Engineer: The target is the flagellar protein FliT from Paenibacillus, possibly one domain of it, and the site is a largely helical surface. The binder is a nanobody.

Target sequence: MDNLIQELEKLCFAIISRIGEVSYEELLEYTEKRQPVLDKMAIMISENPLTPDQKKGVKNILQNDQEIQSRMIDYKLEASNWLRQRDAVKVQRNAYESSYSFDSMIMDQRK

Starting nanobody: QVQLQESGGGLVQAGGSLRLSCAASGSISSSARMGWYRQAPGKQRELVAVIWTGLPLYADSVKGRFTISRDNAKNTVYLQMDSLRPEDTAVYYCNALELSRRNLDYWGQGTQVTVSS

The predicted pose of the binder on its target:
């Protein structure tokens, strides 16, 4: 358990130290590297009671992991919003052009 | 506009202690990542301690000797440095990073810490 906590601490420190500079791809790499560590921790917890110090250590480092996951979610939301804005502008131009062609028709509103 | 001001640096003998303070002028979110960096002569700036929304993390070289803490009511972050070694000699910089659509990165001017053997 202590080795797993230390491994996750090193991974978390490396990312959080650069959190303003990291790319989405670096956050994905972190997620892939840390997942086996979390899986092993979960198995050990299910099989054996943790000491009070180990419980505290696990809780603390999982909060740091949650910070990193929250940042990755923010990147996904920013990227999704940008793509939606581009697609919405494209759809609005197409709807405007179609509306110009269908002056006498009732159209389904897409906005 | 945010400005960071460090204080508490100075000369201390090995084994001694210092407490650095970083006061922010202006508004910094309670969810900003706060940290202490240091730069020794001829070396690259390195992160020493960081506190974000979770618990503090430390570089291996200072773990167990240094403690970062944050007082949001005073808009201040602290670095307690115990069991100081000559290799801890550096200029120490306070950093605040607000993560948003556009990251806002603030740096202090630095405070000299010198540890004599």

How do they meet?

Analyst: Every structure and outcome here is computed rather than measured. Numbering is sequential along each chain. The binder's framework L47 and CDR2 residues V50, W52, L57 and A59 cover a hydrophobic patch around target F13, I16 and I19. Binder positions 53 to 55 hydrogen-bond to target N64 and E67.

Engineer: In round one, is A59→T/S100→N bad news for binding?

Analyst: No, the predicted news is neutral, so the parent, our best design so far, stays. Threonine rests against target F13 as alanine does, and neither residue at binder position 100 makes steady contact.

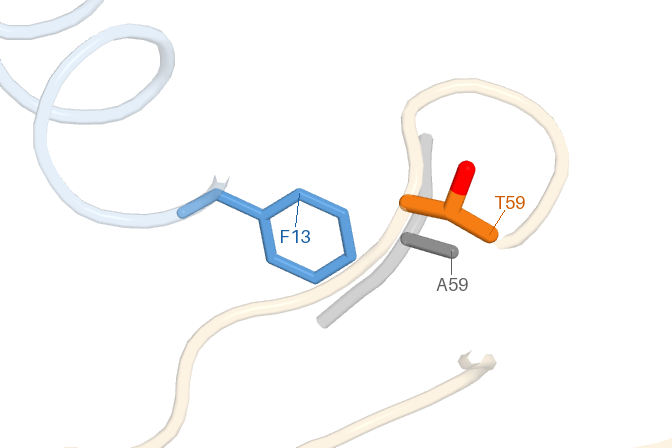
A59→T beside target F13, with the old side chain gray, the new one orange and the target blue. The close-ups each come from a single predicted structure, whose polar contacts are dashed; the discussion ignores those that don't recur across predictions.

Engineer: Does L55→G/S100→G impair binding?

Analyst: No, predicted binding improves, and this becomes the parent. G55 gives up leucine's packing against target N60 but keeps the backbone hydrogen bond to target N64. In CDR3, G100 grazes target R71. Binder T53 and G54 lose backbone bonds to target E67, so the contacts don't explain the gain. Glycine may let a loop turn more comfortably.

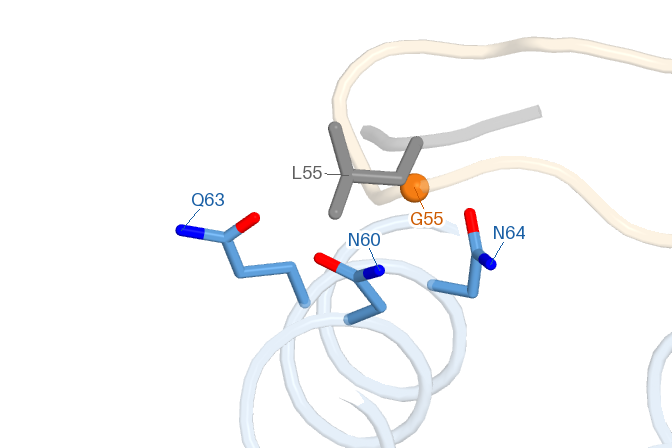
L55→G beside target N60, Q63 and N64.

Engineer: Does G54→Q/L104→I reduce the hold on the target?

Analyst: Yes, the expected hold is greatly reduced, and no reliable binding arrangement emerges. In the parent, G54's backbone bonds to target N64, while L104 has no steady contact. Glutamine may disturb this CDR2 turn, though neither mutation is isolated.

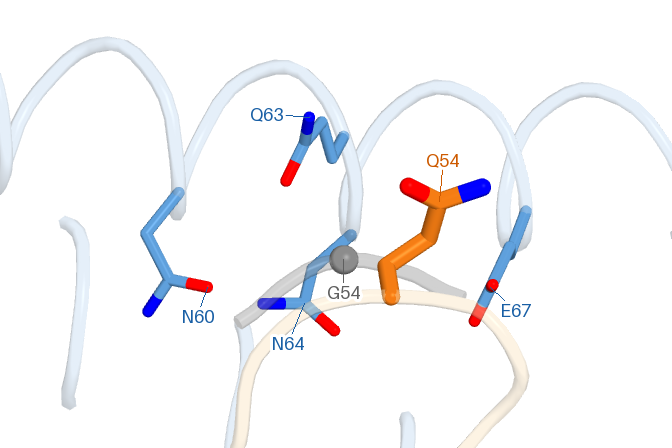
G54→Q beside target N60, Q63, N64 and E67.

Engineer: Judge G54→Q/G55→L: does binding drop?

Analyst: Yes, predicted binding drops steeply, leaving the nanobody's placement uncertain. Both parent glycines bond to target N64 through their backbones, a geometry that two added side chains may strain.

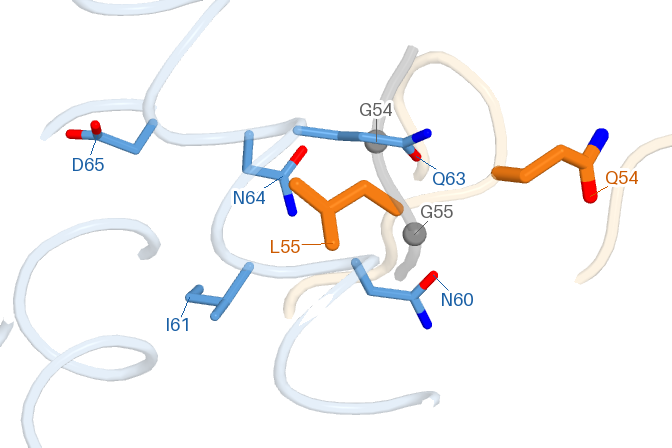
G54→Q/G55→L overlaid on the parent's pose, near target N60, Q63 and N64.

Engineer: Does L99→W/G100→S bind more tightly than the parent?

Analyst: No, modelled binding is far weaker, with no dependable pose. The parent's L99 nestles against target I19 and R71. Since the starting design accommodates S100, the bulky tryptophan is the likelier cause.

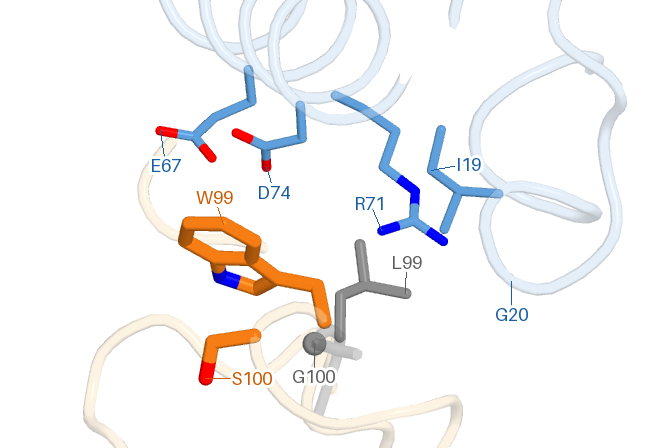
L99→W/G100→S overlaid on the parent's pose, near target I19, G20 and R71.

Engineer: After M34→T/G55→L, does binding go down?

Analyst: Yes, computed binding goes far down, and the complex is poorly defined. Binder M34 has no steady target contact, but this position usually supports a nanobody's core. Threonine may weaken that support, or leucine may upset the turn where G55 bonds to target N64.

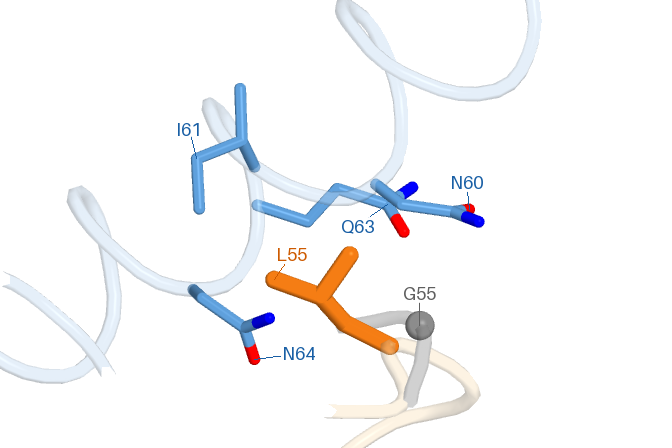
G55→L overlaid on the parent's pose, near target N60, I61, Q63 and N64.

Engineer: Is A32→S/G100→R bad news?

Analyst: Yes, predicted binding suffers. Binder position 32 still lacks steady contact, and R100 only brushes target R71 and D74, forming no salt bridge. Binder W52 gains contacts with target N64 and I68, but V50 leaves target F13 and G55 loses its bond to target N64. That mixed exchange offers no clear cause.

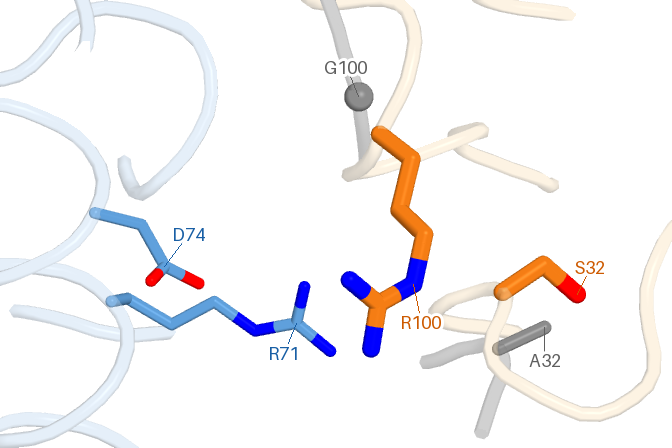
A32→S/G100→R with target R71 and D74.

Engineer: Does G54→H/L97→N impair binding?

Analyst: Yes, modelled binding is impaired, and the nanobody shifts. Position 54 trades its bond to target N64 for contacts with K59 and N60, while position 97 drifts from target I19 and G20 toward E67 and R71. Binder R33 gains a salt bridge to target E67 but loses its bonds to the backbone of target I16 and S17, apparently a poor trade.

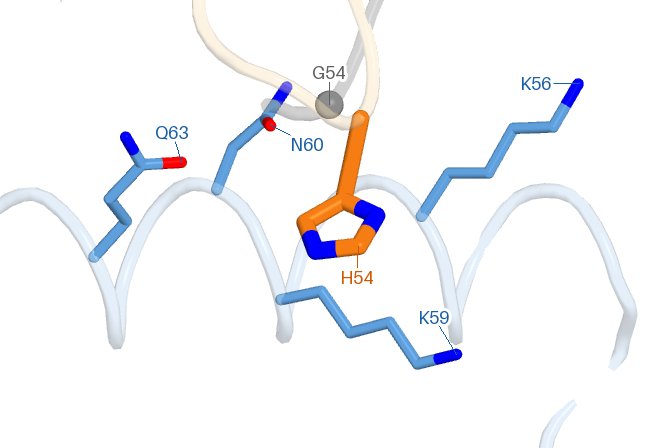
G54→H near target K59, N60 and Q63, with the parent overlaid on the new pose.

Engineer: Does Y58→D/L99→A loosen the hold?

Analyst: Yes, the predicted hold is much looser. Position 58 skims target F13 either way, but A99 loses leucine's packing against target I19 and R71, and binder T53 loses its bond to target E67. Alanine is probably too short, although the new charge at 58 could contribute.

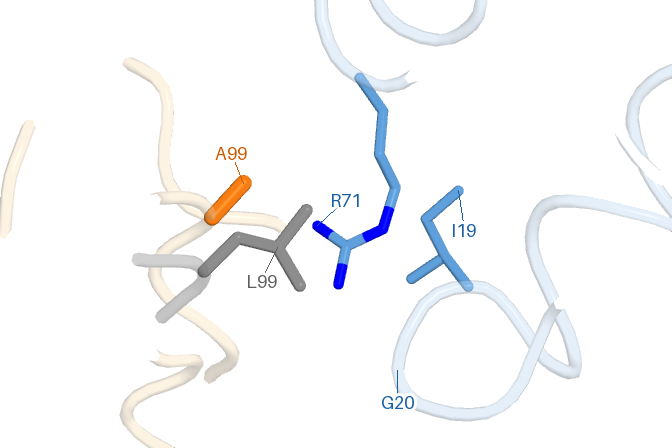
L99→A beside target I19, G20 and R71.

Engineer: Judge L57→T/A59→L: does binding drop?

Analyst: Yes, computed binding drops sharply, without a convincing pose. The parent's L57 lies against target E9, C12 and F13, and its A59 also meets that phenylalanine. Leucine at 59 may crowd the ring, but threonine's share is unknown.

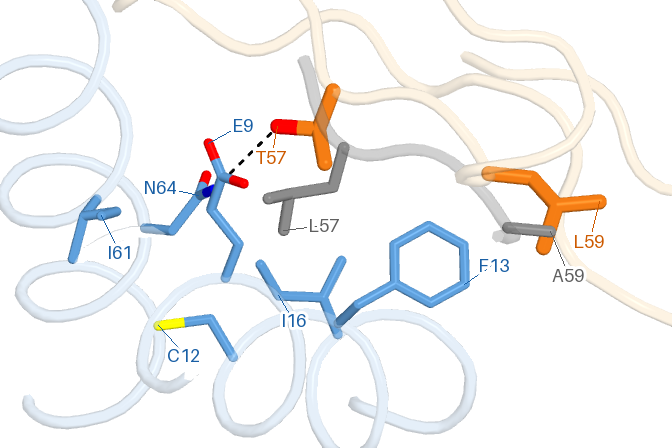
L57→T/A59→L beside target E9, C12, F13 and I16.

Engineer: Does G54→H/L97→S bind more tightly than the parent?

Analyst: No, expected binding is far weaker, and the placement is unreliable. The parent's G54 bonds to target N64, and its L97 lightly touches target I19 and G20. Both histidine variants also make position 97 polar, so either change could be responsible.

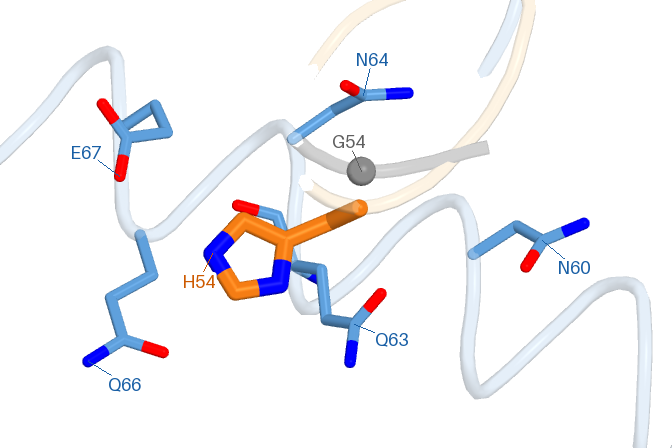
G54→H overlaid on the parent's pose, near target Q63, N64 and E67.

Engineer: After G54→A/L57→Y, does binding go down?

Analyst: Yes, predicted binding falls a long way, with no settled arrangement. Tyrosine may be too large for leucine's place beside target C12 and F13, and alanine may hinder the turn at target N64.

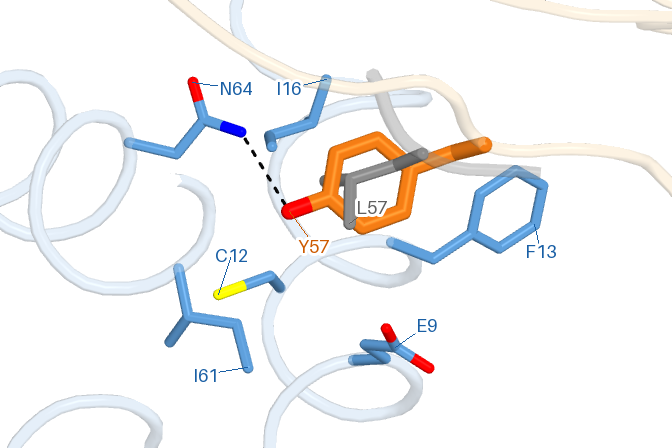
L57→Y beside target E9, C12, F13 and I16.

Engineer: Is G54→V/G55→Y bad news?

Analyst: Yes, modelled binding suffers badly, and no trustworthy pose appears. Branched valine and bulky tyrosine plausibly resist the backbone shape that lets the glycines bond to target N64.

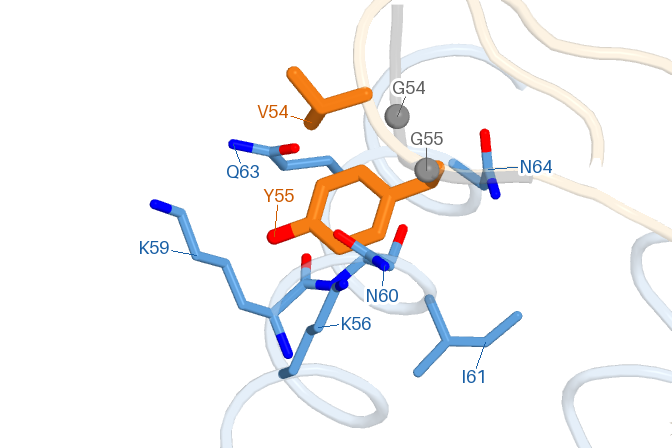
G54→V/G55→Y overlaid on the parent's pose, near target N60, Q63 and N64.

Engineer: Does R33→M/W52→L impair binding?

Analyst: Yes, predicted binding is severely impaired, with no clear docking position. Methionine cannot reproduce arginine's hydrogen bonds to the backbone of target I16 and S17. Leucine offers less surface than the tryptophan spanning target I16, I19 and E67. Either loss might suffice.

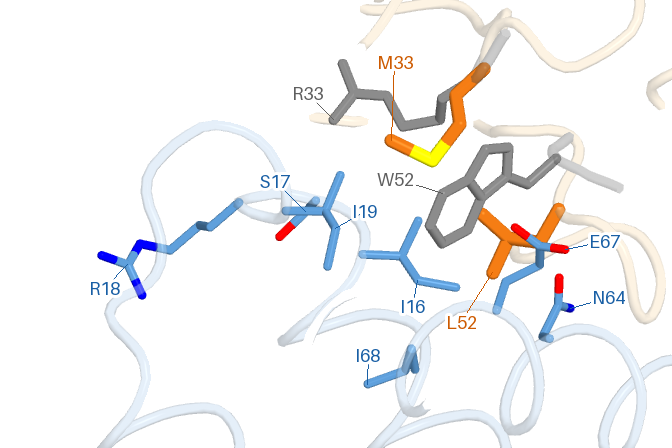
R33→M/W52→L overlaid on the parent's pose, near target I16, S17, I19 and E67.

Engineer: Does T53→D/G54→L reduce the hold?

Analyst: Yes, the computed hold is greatly reduced, and the pose is uncertain. The parent's T53 hydrogen-bonds to target E67, which would probably repel aspartate. Leucine may also disturb the backbone bond to target N64.

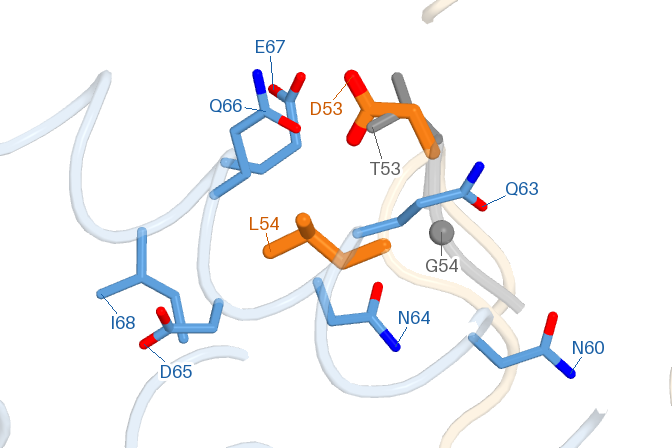
T53→D/G54→L overlaid on the parent's pose, near target Q63, N64 and E67.

Engineer: Judge T53→G/L57→A: does binding drop?

Analyst: No, predicted binding climbs, making this the parent. G53 merely skims target E67, losing threonine's hydrogen bond, and A57 exchanges leucine's packing for light contact with target F13, I16 and N64. Binder R33 and V50 lose some packing too. However, W52 gains a bond to target N64 and packing against I68, while binder P56's backbone bonds to target N60. Smaller side chains may let CDR2 settle against that helix.

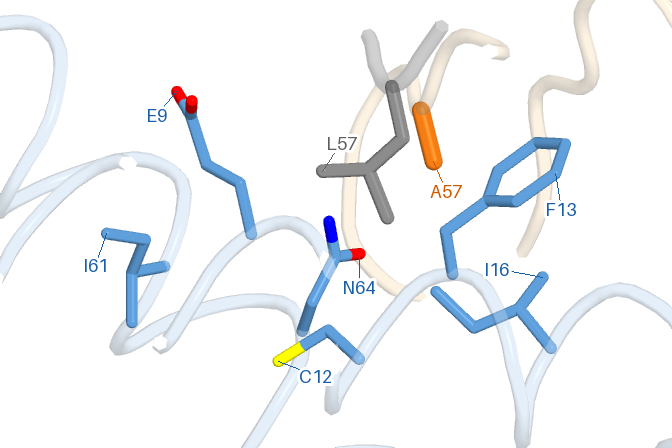
L57→A beside target F13, I16 and N64.

Engineer: Does G54→Q/P56→Q bind more tightly than this parent?

Analyst: Yes, it is predicted to bind more tightly, and both mutations are kept. Q54 leans on target Q63, which glycine only brushes. Q56 loses proline's packing but retains the backbone bonds to target N60 and N64, while binder W52 and G55 lose their bonds to the latter. Q54 also appears in two much poorer variants, so its value probably depends on the trimmed loop or its companion mutation.

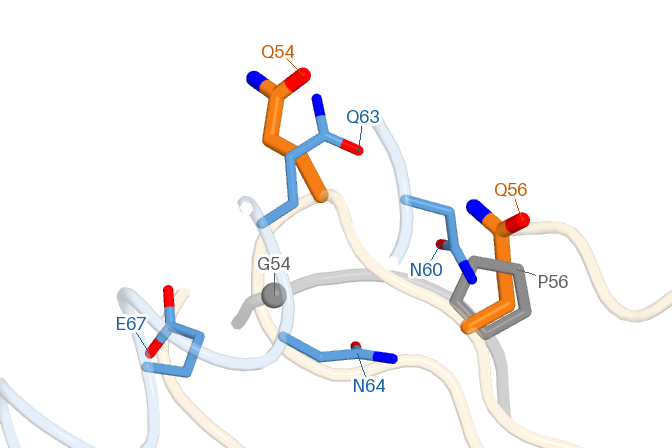
G54→Q/P56→Q beside target N60, Q63, N64 and E67.

Engineer: Which design is best overall?

Analyst: That one, carrying T53→G/G54→Q/L55→G/P56→Q/L57→A/S100→G. Its predicted binding is far better than the starting design's, with a confidently modelled interface.

Final sequence: QVQLQESGGGLVQAGGSLRLSCAASGSISSSARMGWYRQAPGKQRELVAVIWGQGQAYADSVKGRFTISRDNAKNTVYLQMDSLRPEDTAVYYCNALELGRRNLDYWGQGTQVTVSS

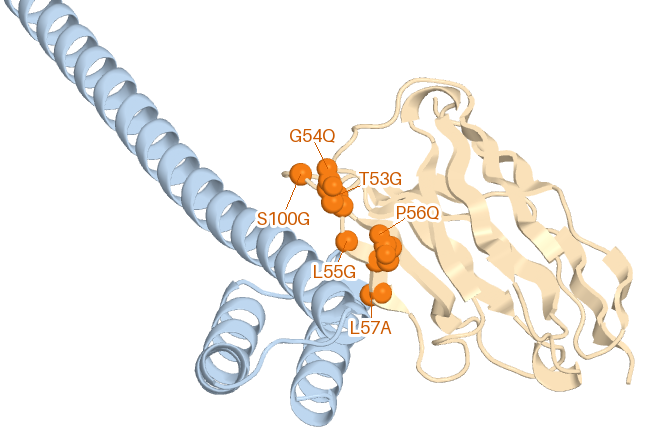
The whole final complex, with the target pale blue, the binder pale orange and side chains that differ from the start as orange spheres.

Engineer: What does this target want from a binder?

Analyst: The predictions favor hydrophobic cover: binder L47 and a small residue at 59 on target F13, V50 on target I16, W52 across target I16, I19, E67 and I68, and a medium-sized L99 against target I19 and R71. Polar anchors surround it. Binder R33 bonds to the target backbone at I16 and S17, binder N103 does so at target G20, and binder K63 pairs with target E9.

In CDR2, they favor small residues at 53, 55 and 57 together with glutamines at 54 and 56, meeting target N60, Q63 and N64. They disfavor variants with acid at 53, much larger or smaller residues at 99, added bulk at 57 or 59, polar residues at 97, or R33 and W52 replaced together. Enlarging 54 fares poorly while T53 and L57 remain. Because the mutations come in pairs, each of these preferences is an inference.